# Substitutions in a minibinder against a Rhodospirillales CBS domain-containing protein

The starting design is a 72-residue minibinder whose second and third helices lie against a largely helical surface of the target, a CBS domain-containing protein from Rhodospirillales.

Target sequence: MSIGEIIRTKGNEVLTSLPETSVVDIARMMTDRRVGLVVVVSQGGRILGVISERDIVRAVAINQDHIADLKVEDLYTRDVQTCLPTDDARDIMRVMHEGRFRHMPVVMHGNLKGLVSVGDILEYLKEQSELHSDSEVWEELNFL

Starting binder sequence: DIMERIESMMKRFEGNPRFRRMLNNIMLLYILFRDYIEEDFPDEEERRRKEEEYNAFFRSLLERLRRRAEAQ

Folding the sequences together gives this model.
Amino acid sequence: MSIGEIIRTKGNEVLTSLPETSVVDIARMMTDRRVGLVVVVSQGGRILGVISERDIVRAVAINQDHIADLKVEDLYTRDVQTCLPTDDARDIMRVMHEGRFRHMPVVMHGNLKGLVSVGDILEYLKEQSELHSDSEVWEELNFL
Amino acid sequence: DIMERIESMMKRFEGNPRFRRMLNNIMLLYILFRDYIEEDFPDEEERRRKEEEYNAFFRSLLERLRRRAEAQ
């Protein structure tokens, strides 16, 4: 069960932003599109990091009257763990659990290929288990 | 109720480390599901429907595992 299979099933569309985007605009995008996380990319499409609703909330708490002057580049998380389409989804789920994060950008050759979440993996595993024999379910559960 | 089923099976298969490892994996999945449902489904009606779907899934998964353990 690979990350690539999951992305093909759920879709590989991911919301992105440039570092120059204002925090107000990113907050509006998150609200309008009903997402809690946006991937920050360079103009060439190279992944730079992620920005989340929590980053914005933290920024408001610290910068109260100056939030309108902030940009994505002032807030985003640069040290982001990424995964490959060929990675085993069960391993990635465990990595996200242990690291206490819920989303991981999918990158290949420096290019963003998608975004995967714990929920995406759970939904995929559930769907596959409902379609498979007991033997196949047993193999899916033996990931440790 | 799902956790009670897992705990009961852990006790039943206490002497079988392989099946206990599988039950631990199911328990991890259930914990991740609980976090997922609580975080990603703020609407109570949607959350309840998703909970019902996953509870049925976990019951089926545990029963399928039990049958495999007894067939060994």

On binder helix 2, Leu28, Leu29 and Leu32 cover a mostly nonpolar patch formed by target Met93, His97, Val118, Leu125 and Phe143. Binder Tyr36, Lys50 and Tyr54 converge on target Glu123, while binder Met22, Leu65 and Arg68 surround target Trp138. All structures and binding effects are computed, not measured, and may be in error. Each variant is compared with the parent sequence, the best design up to that point.

## Aspartate 35 to glutamate, tyrosine 54 to glutamate

Predicted affinity after these substitutions is reduced. Binder Tyr54 hydrogen-bonds to target Glu123 and the Leu122 backbone, and rests against Glu123 and Lys126. Glu54 forms a salt bridge with Lys126 but places its negative charge beside Glu123. Repulsion and loss of the ring are likely causes, since binder Glu35 only grazes target His97.

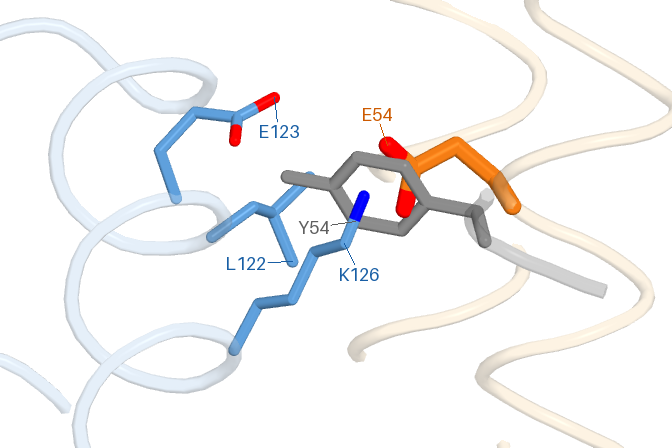
Tyrosine 54 to glutamate, with the old side chain gray, the new one orange, and target Leu122, Glu123 and Lys126 blue. These views use one predicted model apiece and draw its polar contacts as dashes; only those that persist from model to model count as bonds in the text.

## Phenylalanine 19 to arginine, arginine 68 to glutamate

This pair seems binding-neutral in the prediction. Binder position 19 makes no stable target contact with either residue. Binder Glu68 keeps the packing against target Trp138 and adds a hydrogen bond to it, without evident benefit.

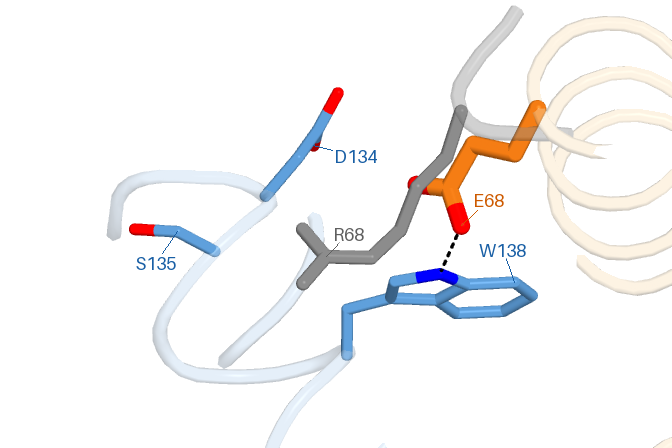
Arginine 68 to glutamate, with target Asp134, Ser135 and Trp138.

## Arginine 18 to alanine, leucine 28 to tyrosine, arginine 67 to leucine

These substitutions leave modelled binding about as it is. Binder Tyr28 retains the leucine's contact with target His97 but not with Phe143. Binder positions 18 and 67 have no lasting contacts before or after.

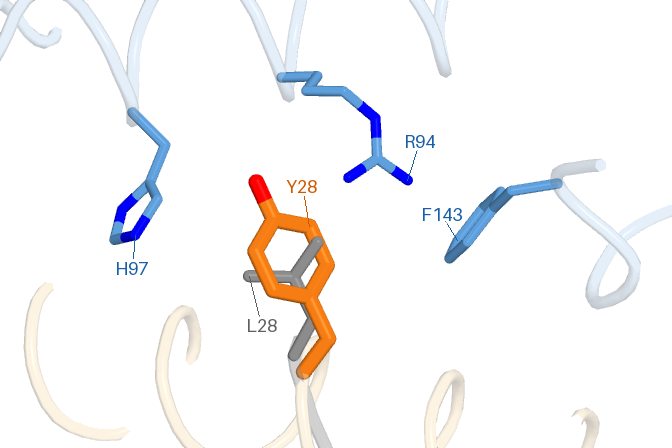
Leucine 28 to tyrosine, with target Arg94, His97 and Phe143.

## Leucine 29 to isoleucine, arginine 67 to glutamine

Computed affinity after this pair is essentially unchanged. Binder Ile29, equally hydrophobic but differently branched, stays against target Leu125 and releases Met93. Binder Gln67 does not engage the target.

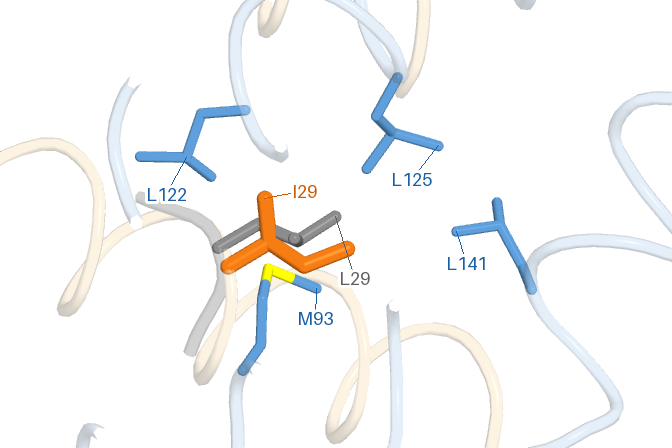
Leucine 29 to isoleucine, with target Met93, Leu122 and Leu125.

## Glutamate 39 to isoleucine, phenylalanine 57 to tyrosine, arginine 67 to glutamate

This variant appears neutral for predicted binding. Binder Ile39 lies against target Arg102 as the glutamate does, and binder Tyr57 keeps a ring on target Lys126 while also reaching Ser129. Binder Glu67 finds no stable partner.

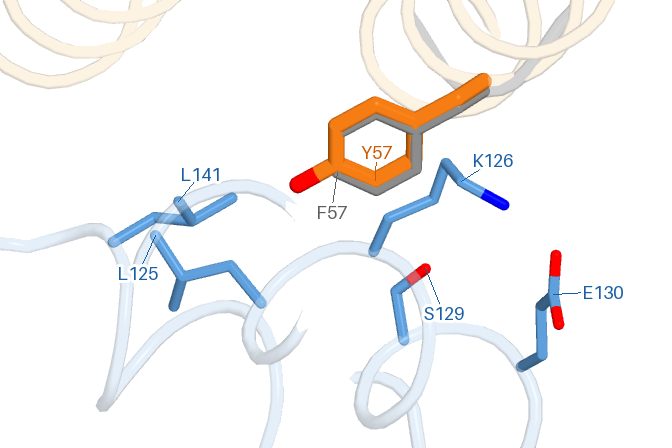
Phenylalanine 57 to tyrosine, with target Leu125, Lys126 and Ser129.

## Leucine 29 to phenylalanine, tyrosine 36 to arginine

Together these substitutions weaken modelled binding. Binder Phe29 keeps target Leu125 and trades Met93 for Leu122, Leu141 and Phe143. Binder Tyr36 covers target Gly119, Leu122 and Glu123 and hydrogen-bonds to Glu123, whereas Arg36 only skims the surface. Binder Tyr54 also stops packing against Glu123. Losing the ring at 36 plausibly matters, although Phe29 may contribute.

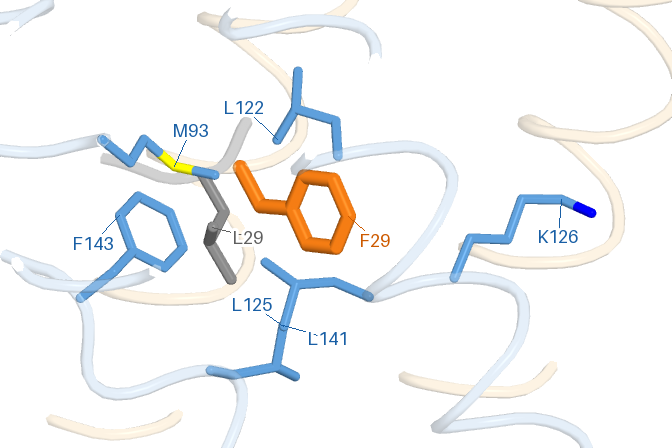
Leucine 29 to phenylalanine, with target Met93, Leu122, Leu125, Leu141 and Phe143.

## Arginine 18 to lysine, lysine 50 to tyrosine, leucine 65 to phenylalanine

Expected affinity after these substitutions is lower. Binder Lys18 makes no stable contact, and Phe65 remains on target Trp138. Binder Tyr50 cannot form the lysine's salt bridge with target Glu123, and binder Tyr36 and Tyr54 lose some of their hold on the same region. This combined loosening may explain the decline.

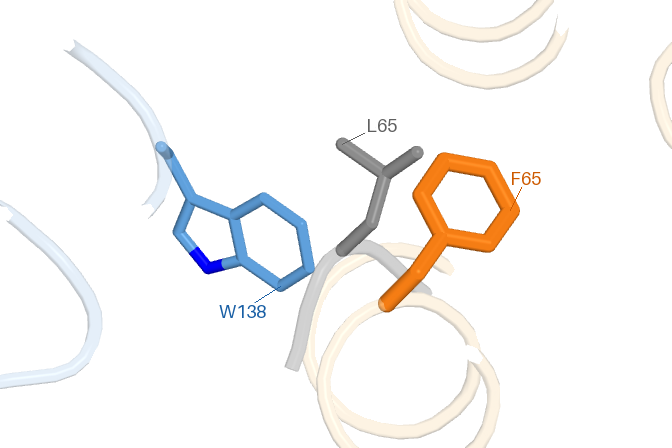
Leucine 65 to phenylalanine, with target Trp138.

## Leucine 28 to methionine, phenylalanine 57 to glutamine

This pair seems to hurt predicted binding severely. The binder cannot be placed reliably, so its new contacts are unknown. In the parent sequence, Leu28 rests on target His97 and Phe143, and Phe57 on target Lys126. Replacing a ring with a polar amide is the larger chemical change, but neither substitution is tested alone.

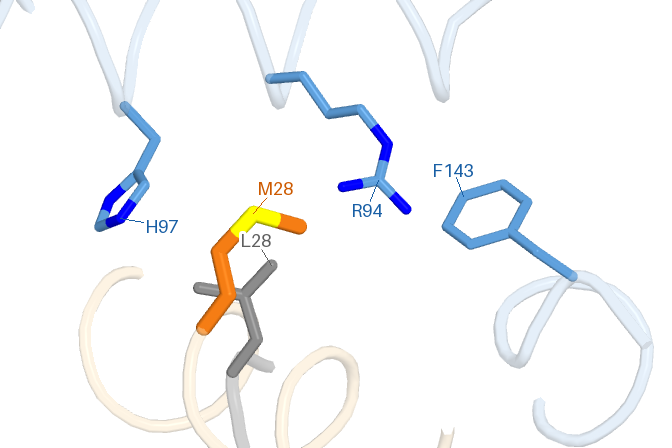
Leucine 28 to methionine, with target Arg94, His97 and Phe143.

## Leucine 29 to isoleucine, glutamate 53 to lysine

These substitutions weaken computed binding. Binder Ile29 now meets target Phe143 instead of Met93 and Leu125. Binder position 53 only brushes target Lys126 in either form, but becomes positive like it. Because Ile29 is tolerated in an earlier variant, the charge reversal is the likelier cause.

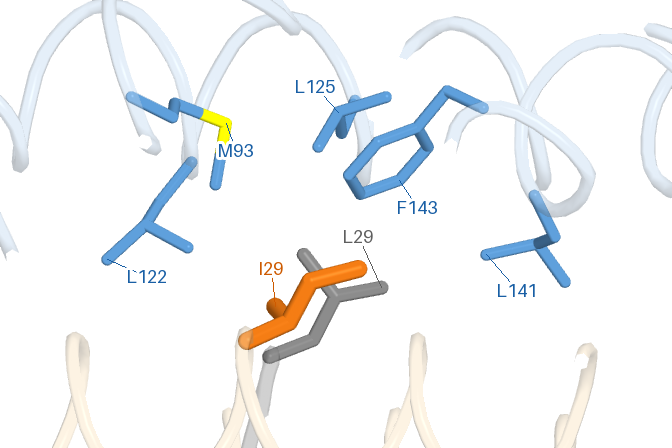
Leucine 29 to isoleucine, with target Met93, Leu125 and Phe143.

## Leucine 28 to glutamate, tyrosine 36 to arginine, leucine 61 to valine

Predicted affinity for this variant is reduced. Binder Glu28 loses target His97 and Phe143, and the shorter binder Val61 scarcely reaches target Leu141. Binder Arg36 trades the tyrosine's contacts for target Val118 and brings its charge near target Arg102. Binder Asn25 also loses Phe143. Both poorer packing and repulsion could contribute.

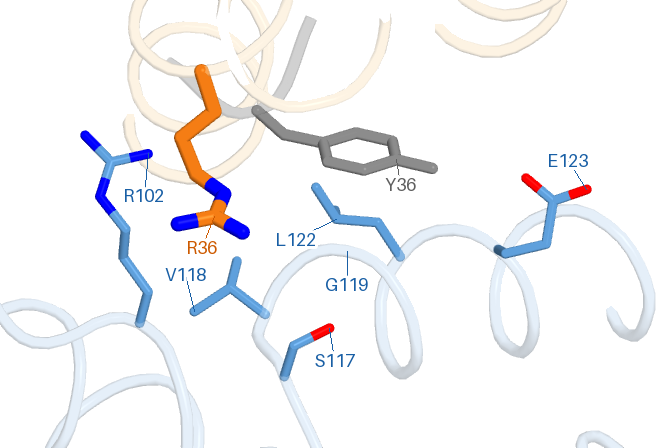
Tyrosine 36 to arginine, with target Arg102, Val118, Gly119, Leu122 and Glu123.

## Phenylalanine 19 to methionine, phenylalanine 33 to tyrosine, leucine 65 to isoleucine

This set looks binding-neutral in the model. Contacts mirror those of the parent sequence, which is still the starting design: binder Met19 has no stable partner, Tyr33 grazes target Leu122, and Ile65 sits against target Trp138.

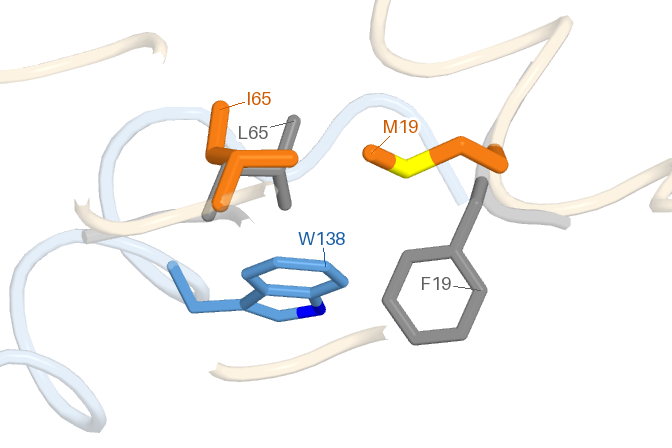
Leucine 65 to isoleucine and phenylalanine 19 to methionine, with target Trp138.

## Aspartate 1 to serine, asparagine 24 to aspartate, leucine 65 to valine

These substitutions strengthen predicted binding, and the variant becomes the parent sequence. Binder positions 1 and 24 have no stable target contacts, and the smaller Val65 loses its hold on target Trp138. Binder Phe57 gains packing against target Leu125, but the contacts do not clearly explain the improvement.

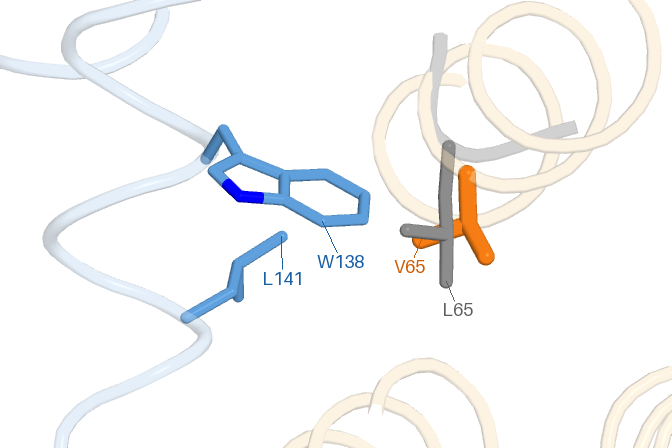
Leucine 65 to valine, with target Trp138 and Leu141.

## Methionine 22 to valine, asparagine 25 to serine, glutamate 53 to lysine

Modelled affinity after these substitutions is reduced. Binder Val22 keeps target Trp138 and adds Leu141 and Asn142. Binder Ser25 gains packing and a backbone hydrogen bond with target Leu144 but loses Phe143. In this parent sequence, Glu53 forms a salt bridge with target Lys126, which Lys53 removes. Both Lys53 variants fare worse, implicating the charge reversal without isolating it.

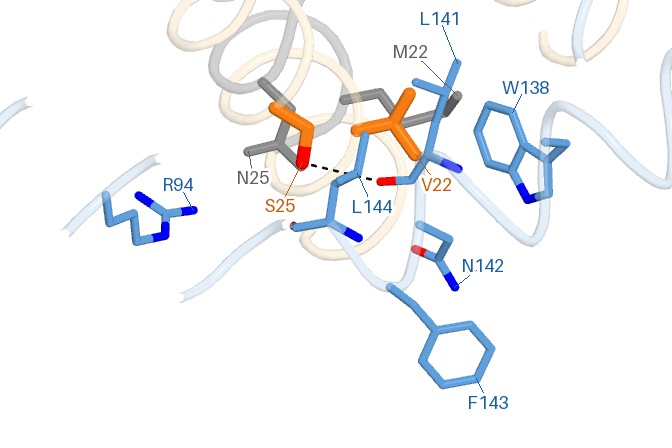
Asparagine 25 to serine and methionine 22 to valine, with target Trp138, Leu141, Asn142, Phe143 and Leu144.

## Arginine 18 to glutamine, tyrosine 36 to tryptophan

This pair seems to help predicted binding and is carried forward. Binder Gln18 gives up only glancing contacts with target Trp138 and Asn142. Binder Trp36 covers target Gly119, Leu122 and Glu123, and binder Phe33 settles against Leu122. Target Glu123 loses its hydrogen bonds from binder positions 36 and 54 and its salt bridge with Lys50, suggesting that broader aromatic packing can outweigh those polar contacts.

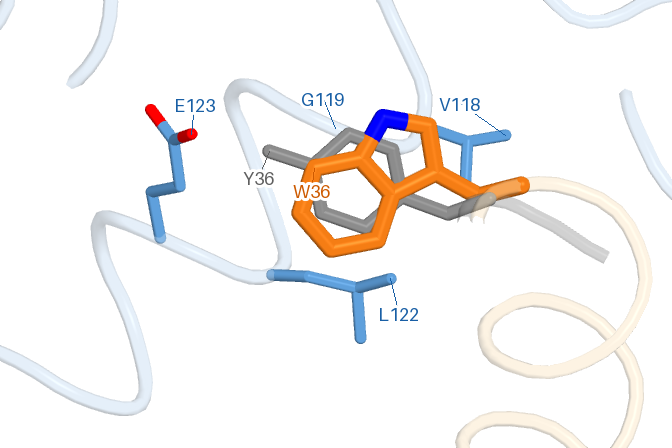
Tyrosine 36 to tryptophan, with target Gly119, Leu122 and Glu123.

## Asparagine 25 to phenylalanine, glutamate 39 to serine, tyrosine 54 to phenylalanine

These substitutions strengthen computed binding, and all enter the parent sequence. Binder Phe25 exchanges a hydrogen bond to target Arg94 for packing against Arg90, Met93, Leu141 and Phe143, a mostly nonpolar cluster suited to a ring. Binder Phe54 lies on target Leu122, Glu123 and Lys126, and the binder's Lys50 salt bridge returns. Binder Ser39 forfeits salt bridges with target Arg54 and Arg102. The added packing may outweigh that loss, though individual contributions are unresolved.

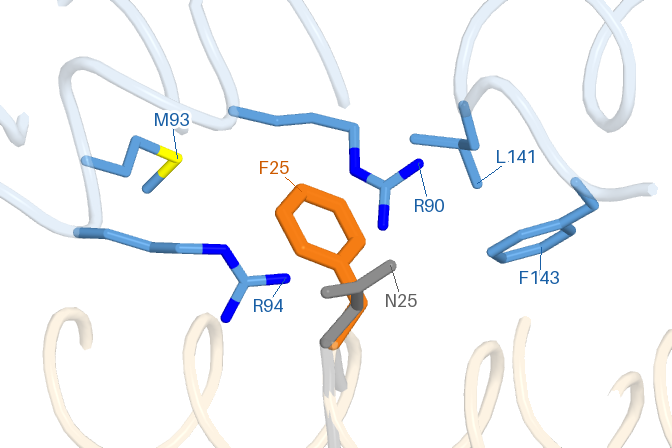
Asparagine 25 to phenylalanine, with target Arg90, Met93, Arg94, Leu141 and Phe143.

## Glutamine 18 to leucine, aspartate 35 to glutamate, arginine 67 to threonine

Predicted affinity after these substitutions is about the same, and the parent sequence is kept. Binder Leu18 remains peripheral. Binder positions 35 and 67 lose salt bridges with target Arg102 and Asp134, respectively. A new hydrogen bond from binder Ser39 to Arg102, and packing of binder Glu53 against target Lys126, may compensate.

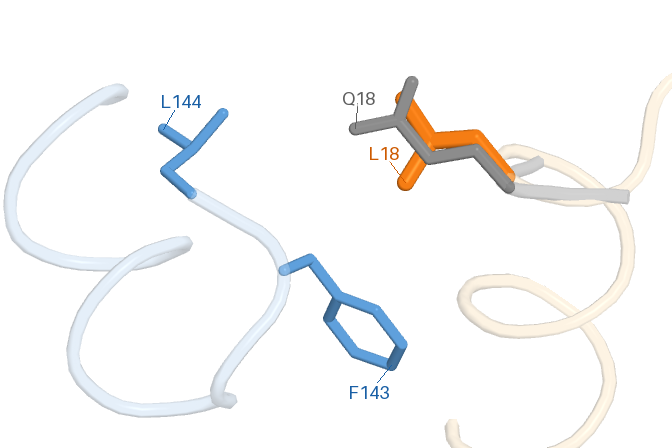
Glutamine 18 to leucine, with target Phe143 and Leu144.

## Final design and interface preferences

The best design carries Ser1, Gln18, Asp24, Phe25, Trp36, Ser39, Phe54 and Val65. It is predicted to bind far better than the starting design, with a confidently modelled interface.

Final binder sequence: SIMERIESMMKRFEGNPQFRRMLDFIMLLYILFRDWIESDFPDEEERRRKEEEFNAFFRSLLERVRRRAEAQ

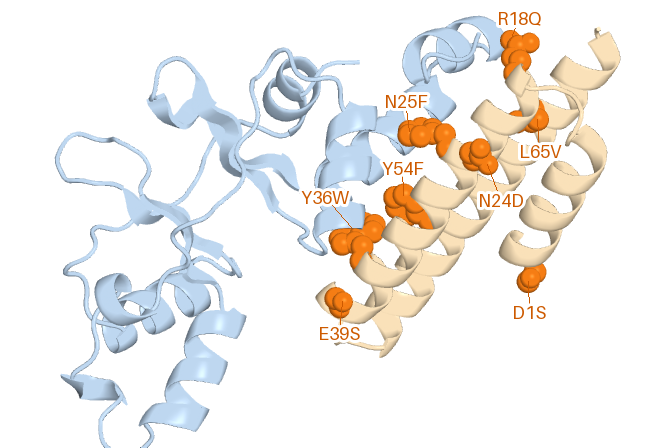
The final complex, with the target pale blue, the binder pale orange and the substituted side chains as orange spheres.

The predictions favor a continuous hydrophobic face on binder helix 2: phenylalanine at 25 against target Met93, Leu141 and Phe143, leucines at 28, 29 and 32 around target Met93 and His97, and a large aromatic at 36 over target Gly119 and Leu122. On helix 3 they favor rings at 54 and 57 along target Leu122 to Lys126, with no need for a hydroxyl. Binder Met22, Val65 and Arg68 flank target Trp138, where positions 65 and 68 tolerate some variation.

Around this core they favor complementary charges: binder Asp35 and Asp40 for target Arg102, binder Lys50 for target Glu123, and binder Arg64 and Arg67 for target Asp134, although several of these bridges appear dispensable. Because substitutions are only tested in combination, what to avoid is an inference: charged residues at binder positions 28, 36 and 54, lysine at 53 beside target Lys126, tyrosine at 50, and loss of the ring at 57.